Side-chain swaps in a minibinder designed against dUTPase

The target was a dUTPase from Bacillota.

Target sequence: MHLKPEEIYSKFNEVNIKIKIPKGLLLLLIRQINRHLEVLRYEEGVIDDFAIHENIANTEMIMTKVLILMAEPYNRKEILLELNIAEFLVLRECVHLNLQLMGMHNQKYQDFVRQIESIYSMLNKKDIKEYRDYINNYKENRATLN

Starting binder sequence: MNPRKIVRKLVRLVRKFFRAVDSGNKPSVSDFKDDLDDIDEDIVESDSDDSSDSEEEQLKEILRKIIKKLIEEFQ

In silico complex, binder last:
Amino acid sequence: MHLKPEEIYSKFNEVNIKIKIPKGLLLLLIRQINRHLEVLRYEEGVIDDFAIHENIANTEMIMTKVLILMAEPYNRKEILLELNIAEFLVLRECVHLNLQLMGMHNQKYQDFVRQIESIYSMLNKKDIKEYRDYINNYKENRATLN
Amino acid sequence: MNPRKIVRKLVRLVRKFFRAVDSGNKPSVSDFKDDLDDIDEDIVESDSDDSSDSEEEQLKEILRKIIKKLIEEFQ
């Protein structure tokens, strides 16, 4: 089925993905998400376009979801994080950018990375390209507003 | 209640926490007291009567739990 660019953008903001997170990784993930957000805010000061704002908003939502889950009382070793596809792609980027720094020797972290890549492998790569093209071209004159 | 204001407040608290940790400090819940008290100003601006009783207290409770949990887990 062929989707128009706007329909792909909507799909990526609506369709949910479920991710299992070991409790012991929550603080590590929160640190990684926070570092990623600082990088994005630095980049926003250089290039202020729709794509950077979408990335920041998605990163902030991931942080909020993880923090709420961290604050809830646990009776399980794993928690369930629900993200839309747009948020998932940002989480994957965050995890890959921080892999060398924080998690290379942690088996639970490596298993979490494998779960992320397994989910990514099931996504349509043409849809991902069209989604990224959509956000990069949306109001592309915004960075040149005079 | 504006969900985007809540998200941004939460993210700011986390940023403050990790900046303190990265500077070699050990944050405590008391370090965030003023940040928690400042929530009322944002809520009052949007519509104080709807948010003053339960939403404000729920937000402060959630933020306090998050800060406390970050302090506990970071050790």

All structures and effects on binding described here were computed predictions, not measurements.

1. The swaps V7S and L10Q, in the binder's first helix, made predicted binding weaker than that of the starting design, which was kept. Binder Val7 had rested against target Glu60 and Thr64, and binder Leu10 against target Thr64 and Leu67. Both new side chains hydrogen-bonded to Thr64, and the serine also to the Glu60 backbone. These bonds may not have repaid the cost of taking polar groups out of water.

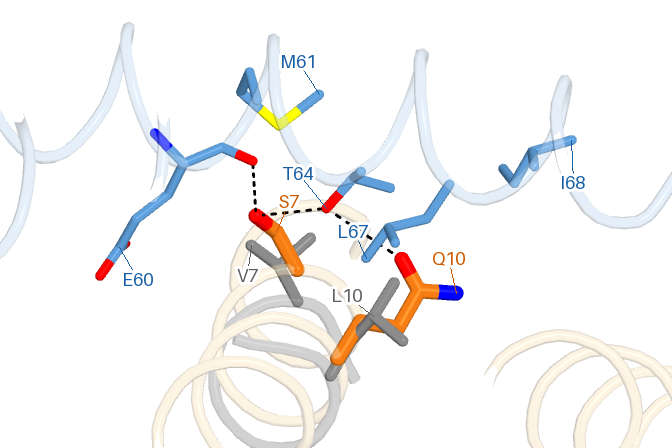
V7S and L10Q are shown near target Glu60, Thr64 and Leu67, with old side chains gray, new ones orange and target residues blue. These views use one predicted model apiece and draw its polar contacts as dashes; only those that persist from model to model count as bonds in the text.

2. A variant with I66F and E73P in the third helix scored below the starting design and was dropped. Binder position 66 lost its contact with target Leu67, position 73 lost target Leu27, and neighboring residues also shed contacts. Proline cannot donate a backbone hydrogen bond and may have distorted the helix, although the phenylalanine could also have contributed.

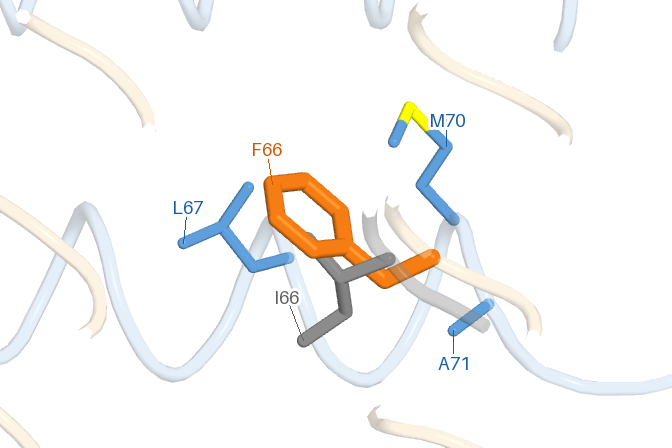
I66F is shown with target Leu67, Met70 and Ala71.

3. Pairing F18L in the first helix with K65P in the third was predicted to be deleterious, and neither was retained. Binder Phe18 had covered target Ile30, Arg31 and Asn34, whereas the smaller leucine missed Ile30. Binder position 65 lost a marginal contact with target Ala71. Reduced hydrophobic coverage and a proline within a helix were both plausible causes.

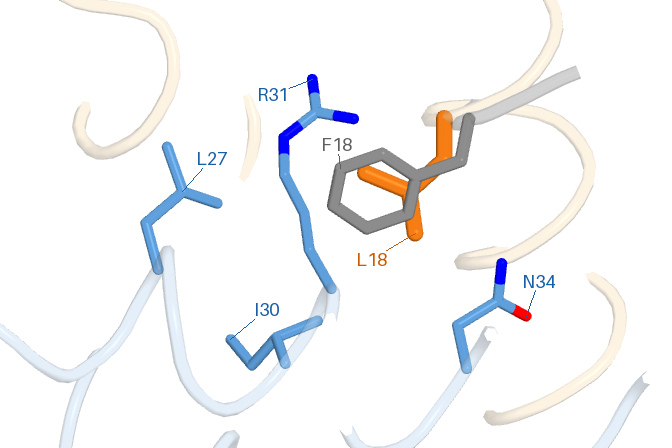
F18L is shown with target Leu27, Ile30, Arg31 and Asn34.

4. The adjacent first-helix swaps F18R and R19V were strongly disfavored by the calculation, so the starting design stood. The binder could not be placed reliably on the target, leaving its new contacts unknown. Since binder Arg19 had lacked a stable partner, the likelier cause was the exchange of an aromatic ring for a positive charge beside target Ile30 and Arg31.

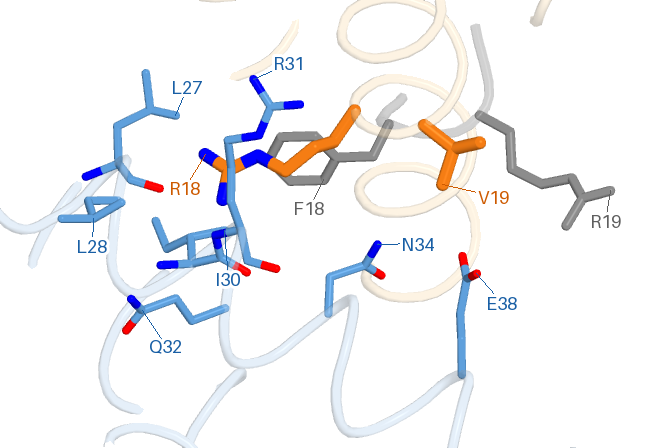
F18R and R19V are overlaid on the earlier design's pose, near target Ile30, Arg31 and Asn34.

5. With R8K in the first helix and E73L in the third, predicted binding was stronger, and this variant became the best design so far. Binder Arg8 had only grazed target Glu60, but lysine lay against it and formed a salt bridge. At binder position 73, a glutamate beside target Leu27 gave way to a leucine touching target Leu26 and Met70, a closer chemical match for that nonpolar surface. Either swap could have supplied the gain.

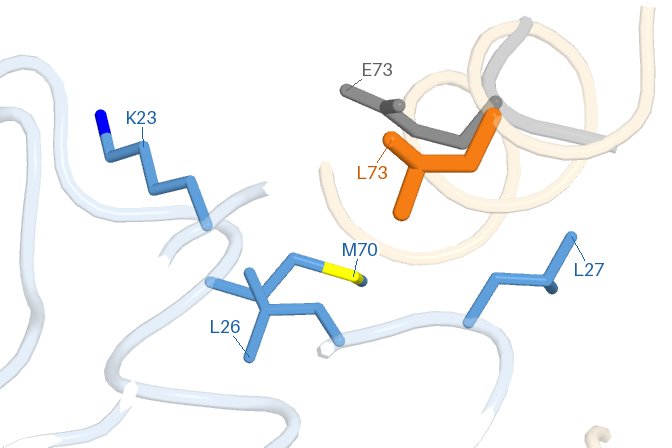
E73L is shown with target Lys23, Leu26, Leu27 and Met70.

6. Adding R15E in the first helix and L73I in the third was predicted to be neutral, and neither was adopted. Binder Arg15 had sat near the like charge of target Arg41, with which glutamate formed a salt bridge. Isoleucine kept target Met70 and traded Leu26 for Leu27. Packing lost at binder Lys8, Val11 and Val14 may have offset the improved charge pairing.

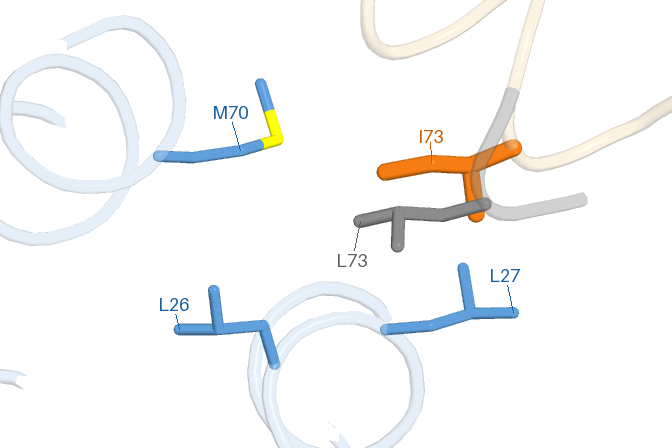
L73I is shown with target Leu26, Leu27 and Met70.

7. The first-helix pair L10H and R12D scored above the best design so far and was carried forward. Histidine kept the leucine's contact with target Thr64 but not with Leu67, and binder position 12 had no persistent contact before or after. Binder Arg15 newly leaned against target Arg41. These contacts did not clearly explain the gain.

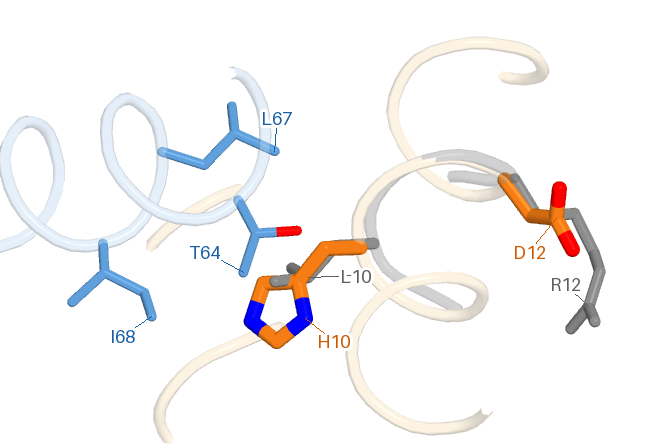
L10H and R12D are shown with target Thr64, Leu67 and Ile68.

8. The variant adding I62Q and F74N in the third helix was expected to be a stronger binder and became the best design so far. Binder Ile62 had scarcely reached target Ile68, whereas the longer glutamine settled against it. The asparagine kept only a trace of the phenylalanine's contact with target Leu27, and binder His10 gained target Leu67. Closer packing around Leu67 and Ile68 may have helped, but the swaps were not separated.

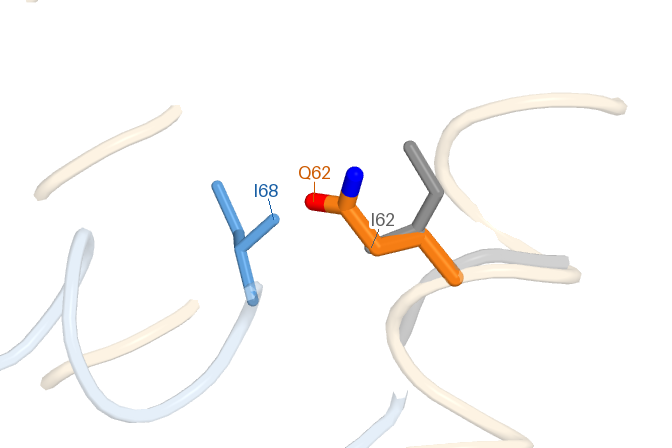
I62Q is shown beside target Ile68.

9. Combining K8L in the first helix with I66Y in the third made predicted binding much weaker, and both were discarded. Leucine gave up the salt bridge to target Glu60. Tyrosine kept target Leu67 and Met70 and added Ile68 and Ala71, but binder Gln62 lost its contact with Ile68. The missing charge pair, or crowding by the ring, may have outweighed the broader contact.

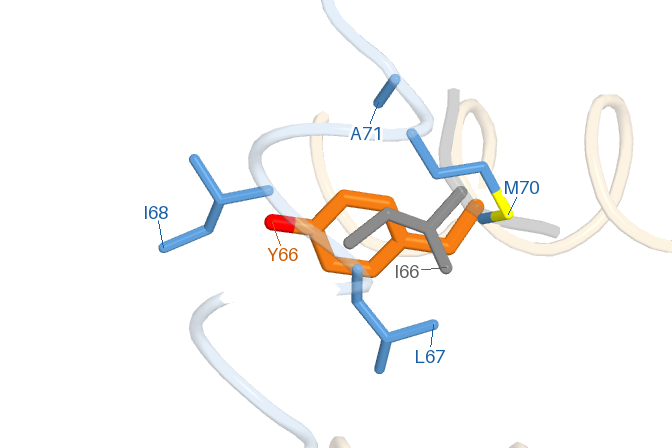
I66Y is shown with target Leu67, Ile68, Met70 and Ala71.

10. D22N in the first helix, together with L70F in the third, scored far below the best design so far and was rejected. Neutral asparagine lost the salt bridge from binder Asp22 to target Arg31. Phenylalanine retained the leucine's contacts with target Ile30 and Met70 and also reached Leu27 and Leu67. The salt bridge may have been important, or the ring too bulky for its site.

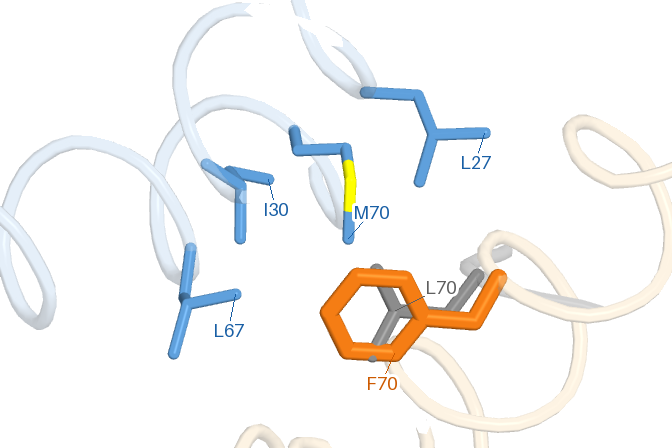
L70F is shown with target Leu27, Ile30, Leu67 and Met70.

11. V11A in the first helix and K26E in a loop left predicted binding about the same and were not kept. Binder Val11 had nestled among target Leu37, Glu60 and Met63, a region that alanine only brushed. The loop residue had no lasting contact in either form. Binder His10 gained a hydrogen bond to target Thr64 and contact with Ile68, possibly compensating.

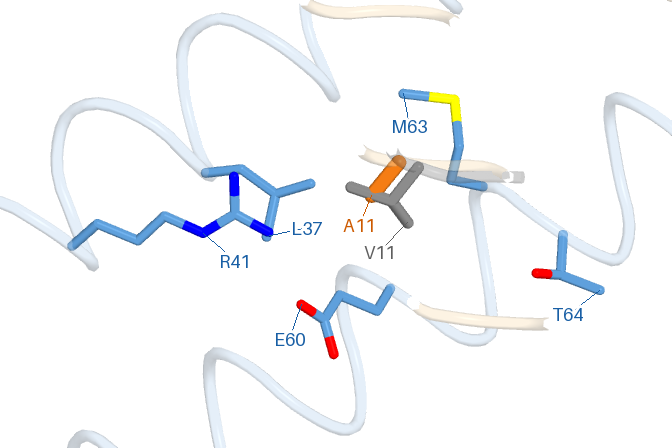
V11A is shown with target Leu37, Glu60 and Met63.

12. The combination of V14A in the first helix and V29E in the second was predicted to be neutral and was set aside. Binder Val14 had touched target Ile30, Asn34, Met63 and Leu67, of which alanine kept only Met63. Binder position 29 remained without a partner. Small contact shifts elsewhere did not clearly account for this tolerance.

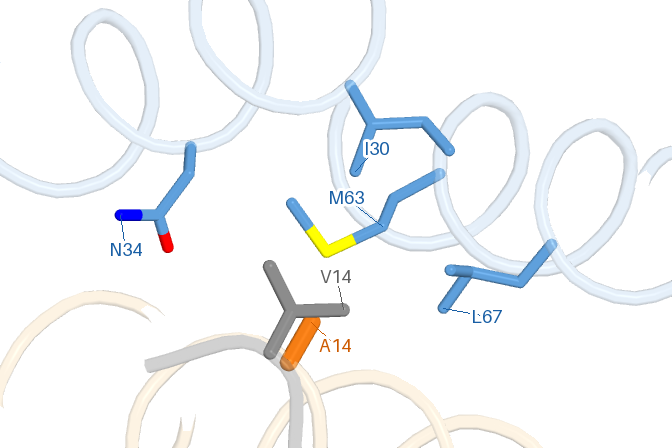
V14A is shown with target Ile30, Asn34, Met63 and Leu67.

13. R15A in the first helix and L73E in the third were jointly disfavored by the calculation and dropped. Alanine removed both the like-charge proximity and the packing with target Arg41. Binder Leu73 lay against target Leu27 and Met70 in the best design so far, whereas glutamate kept only Leu27. Returning a charge to this nonpolar patch was a plausible cost, consistent with variant 5.

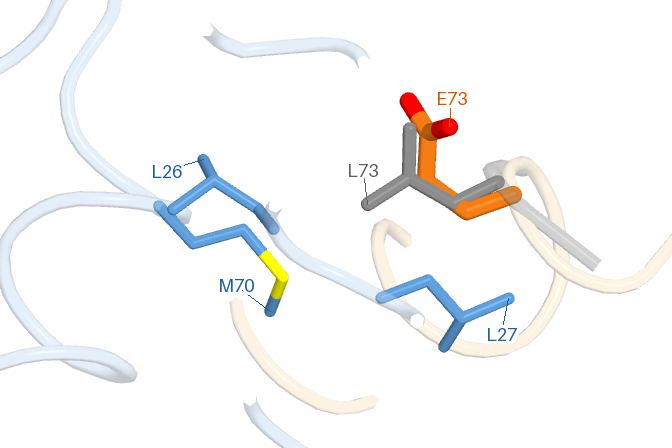
L73E is shown with target Leu26, Leu27 and Met70.

14. V11A, this time with K69A in the third helix, scored about level with the best design so far, which was retained. The contacts at binder position 11 again became marginal. Alanine at binder position 69 still touched target Met70, suggesting that this contact did not need the lysine's length or charge.

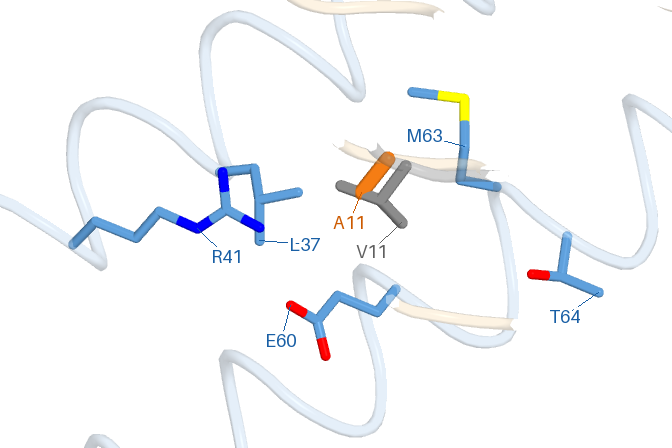
V11A is shown near target Leu37, Arg41 and Glu60.

15. A variant carrying K8N in the first helix and L73K in the third was expected to be a weaker binder and was not taken forward. The short, neutral asparagine lost the salt bridge to target Glu60. Lysine reached target Leu26, Leu27 and Met70, but brought a charge to these hydrophobic residues. Either change could have caused the decline.

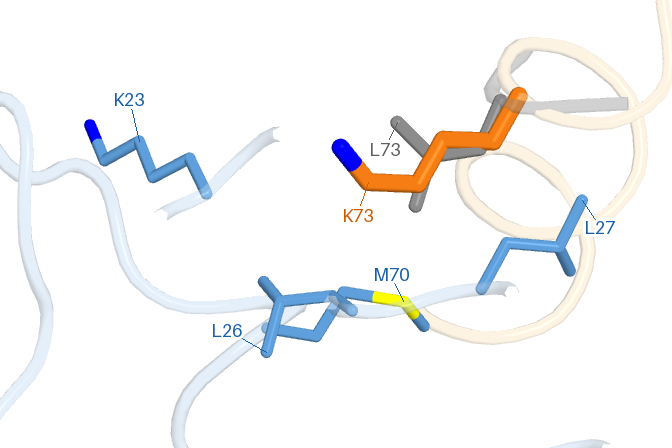
L73K is shown with target Lys23, Leu26, Leu27 and Met70.

16. Together, V14L in the first helix and K69W in the third were predicted to be strongly deleterious and were discarded. Leucine kept the valine's partners except target Asn34. Tryptophan stayed against target Met70, hydrogen-bonded to its backbone and reached target Lys23, while binder Ile66 and Leu73 both lost Met70. Added bulk at either site may have disturbed the surrounding fit.

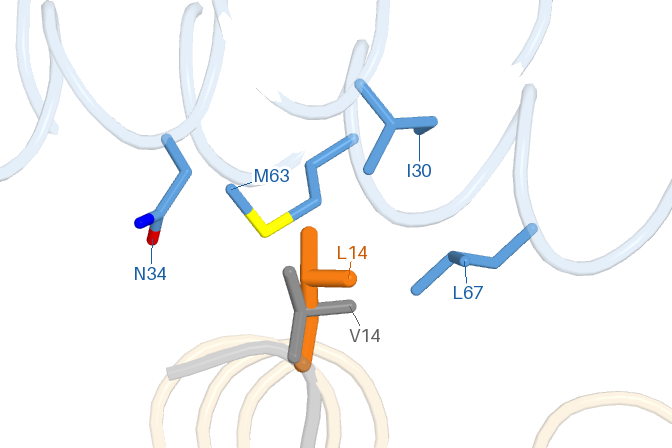
V14L is shown with target Ile30, Asn34, Met63 and Leu67.

17. With N2D in the amino-terminal loop and V11A in the first helix, predicted binding was essentially unchanged, and neither swap was kept. Binder position 2 formed no stable contact before or after. Alanine again only skimmed target Leu37, Arg41 and Glu60, while binder His10 hydrogen-bonded to target Thr64. The repeated result suggested that the valine was dispensable.

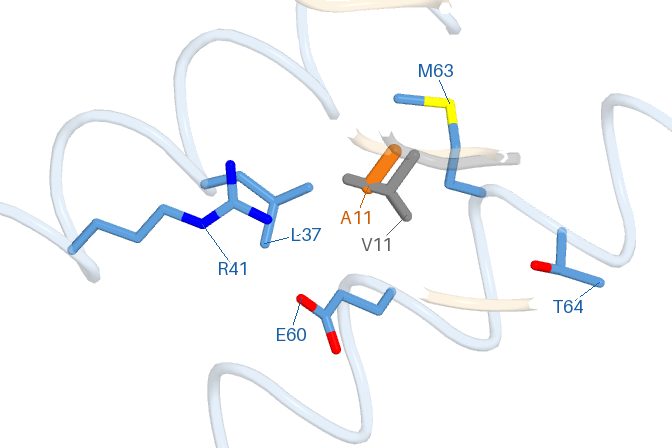
V11A is shown with target Leu37, Arg41, Glu60, Met63 and Thr64.

The best design overall was variant 8, which carried R8K, L10H, R12D, I62Q, E73L and F74N. Its predicted binding was much stronger than that of the starting design, and its interface was modelled with confidence.

Final binder sequence: MNPRKIVKKHVDLVRKFFRAVDSGNKPSVSDFKDDLDDIDEDIVESDSDDSSDSEEEQLKEQLRKIIKKLIELNQ

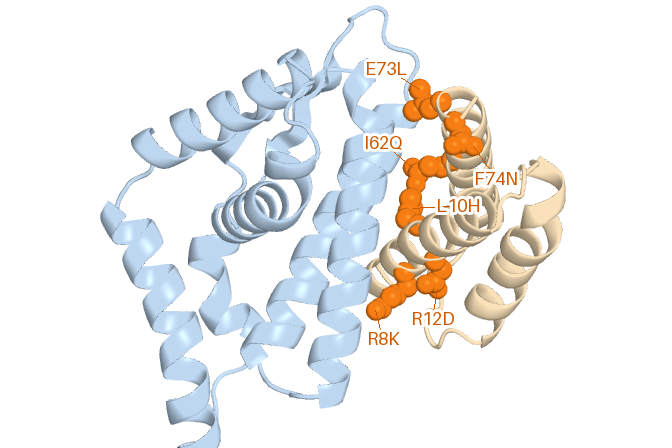
The final complex is shown with the target pale blue, the binder pale orange and side chains that differ from the start as orange spheres.

Overall, the predictions favored a binder whose first and third helices covered the hydrophobic surface around target Leu27, Ile30, Met63, Leu67 and Met70, with flanking salt bridges. Because swaps came in pairs, the preferences at single positions remained inferences. In the binder's first helix, they pointed to aromatic Phe18, nonpolar Val7, His10 against target Thr64, Lys8 opposite target Glu60 and Asp22 opposite target Arg31. In its third helix, they pointed to aliphatic side chains at positions 66, 70 and 73 around target Met70, with binder Gln62 reaching target Ile68. Binder positions 11, 14 and 69 tolerated alanine.

The calculation disfavored variants that put proline in the binder's third helix, placed a charge at position 18 or 73, removed the salt bridge at position 8 or 22, or enlarged the side chain at position 14, 66, 69 or 70. Reaching more target residues with a larger side chain did not ensure stronger predicted binding.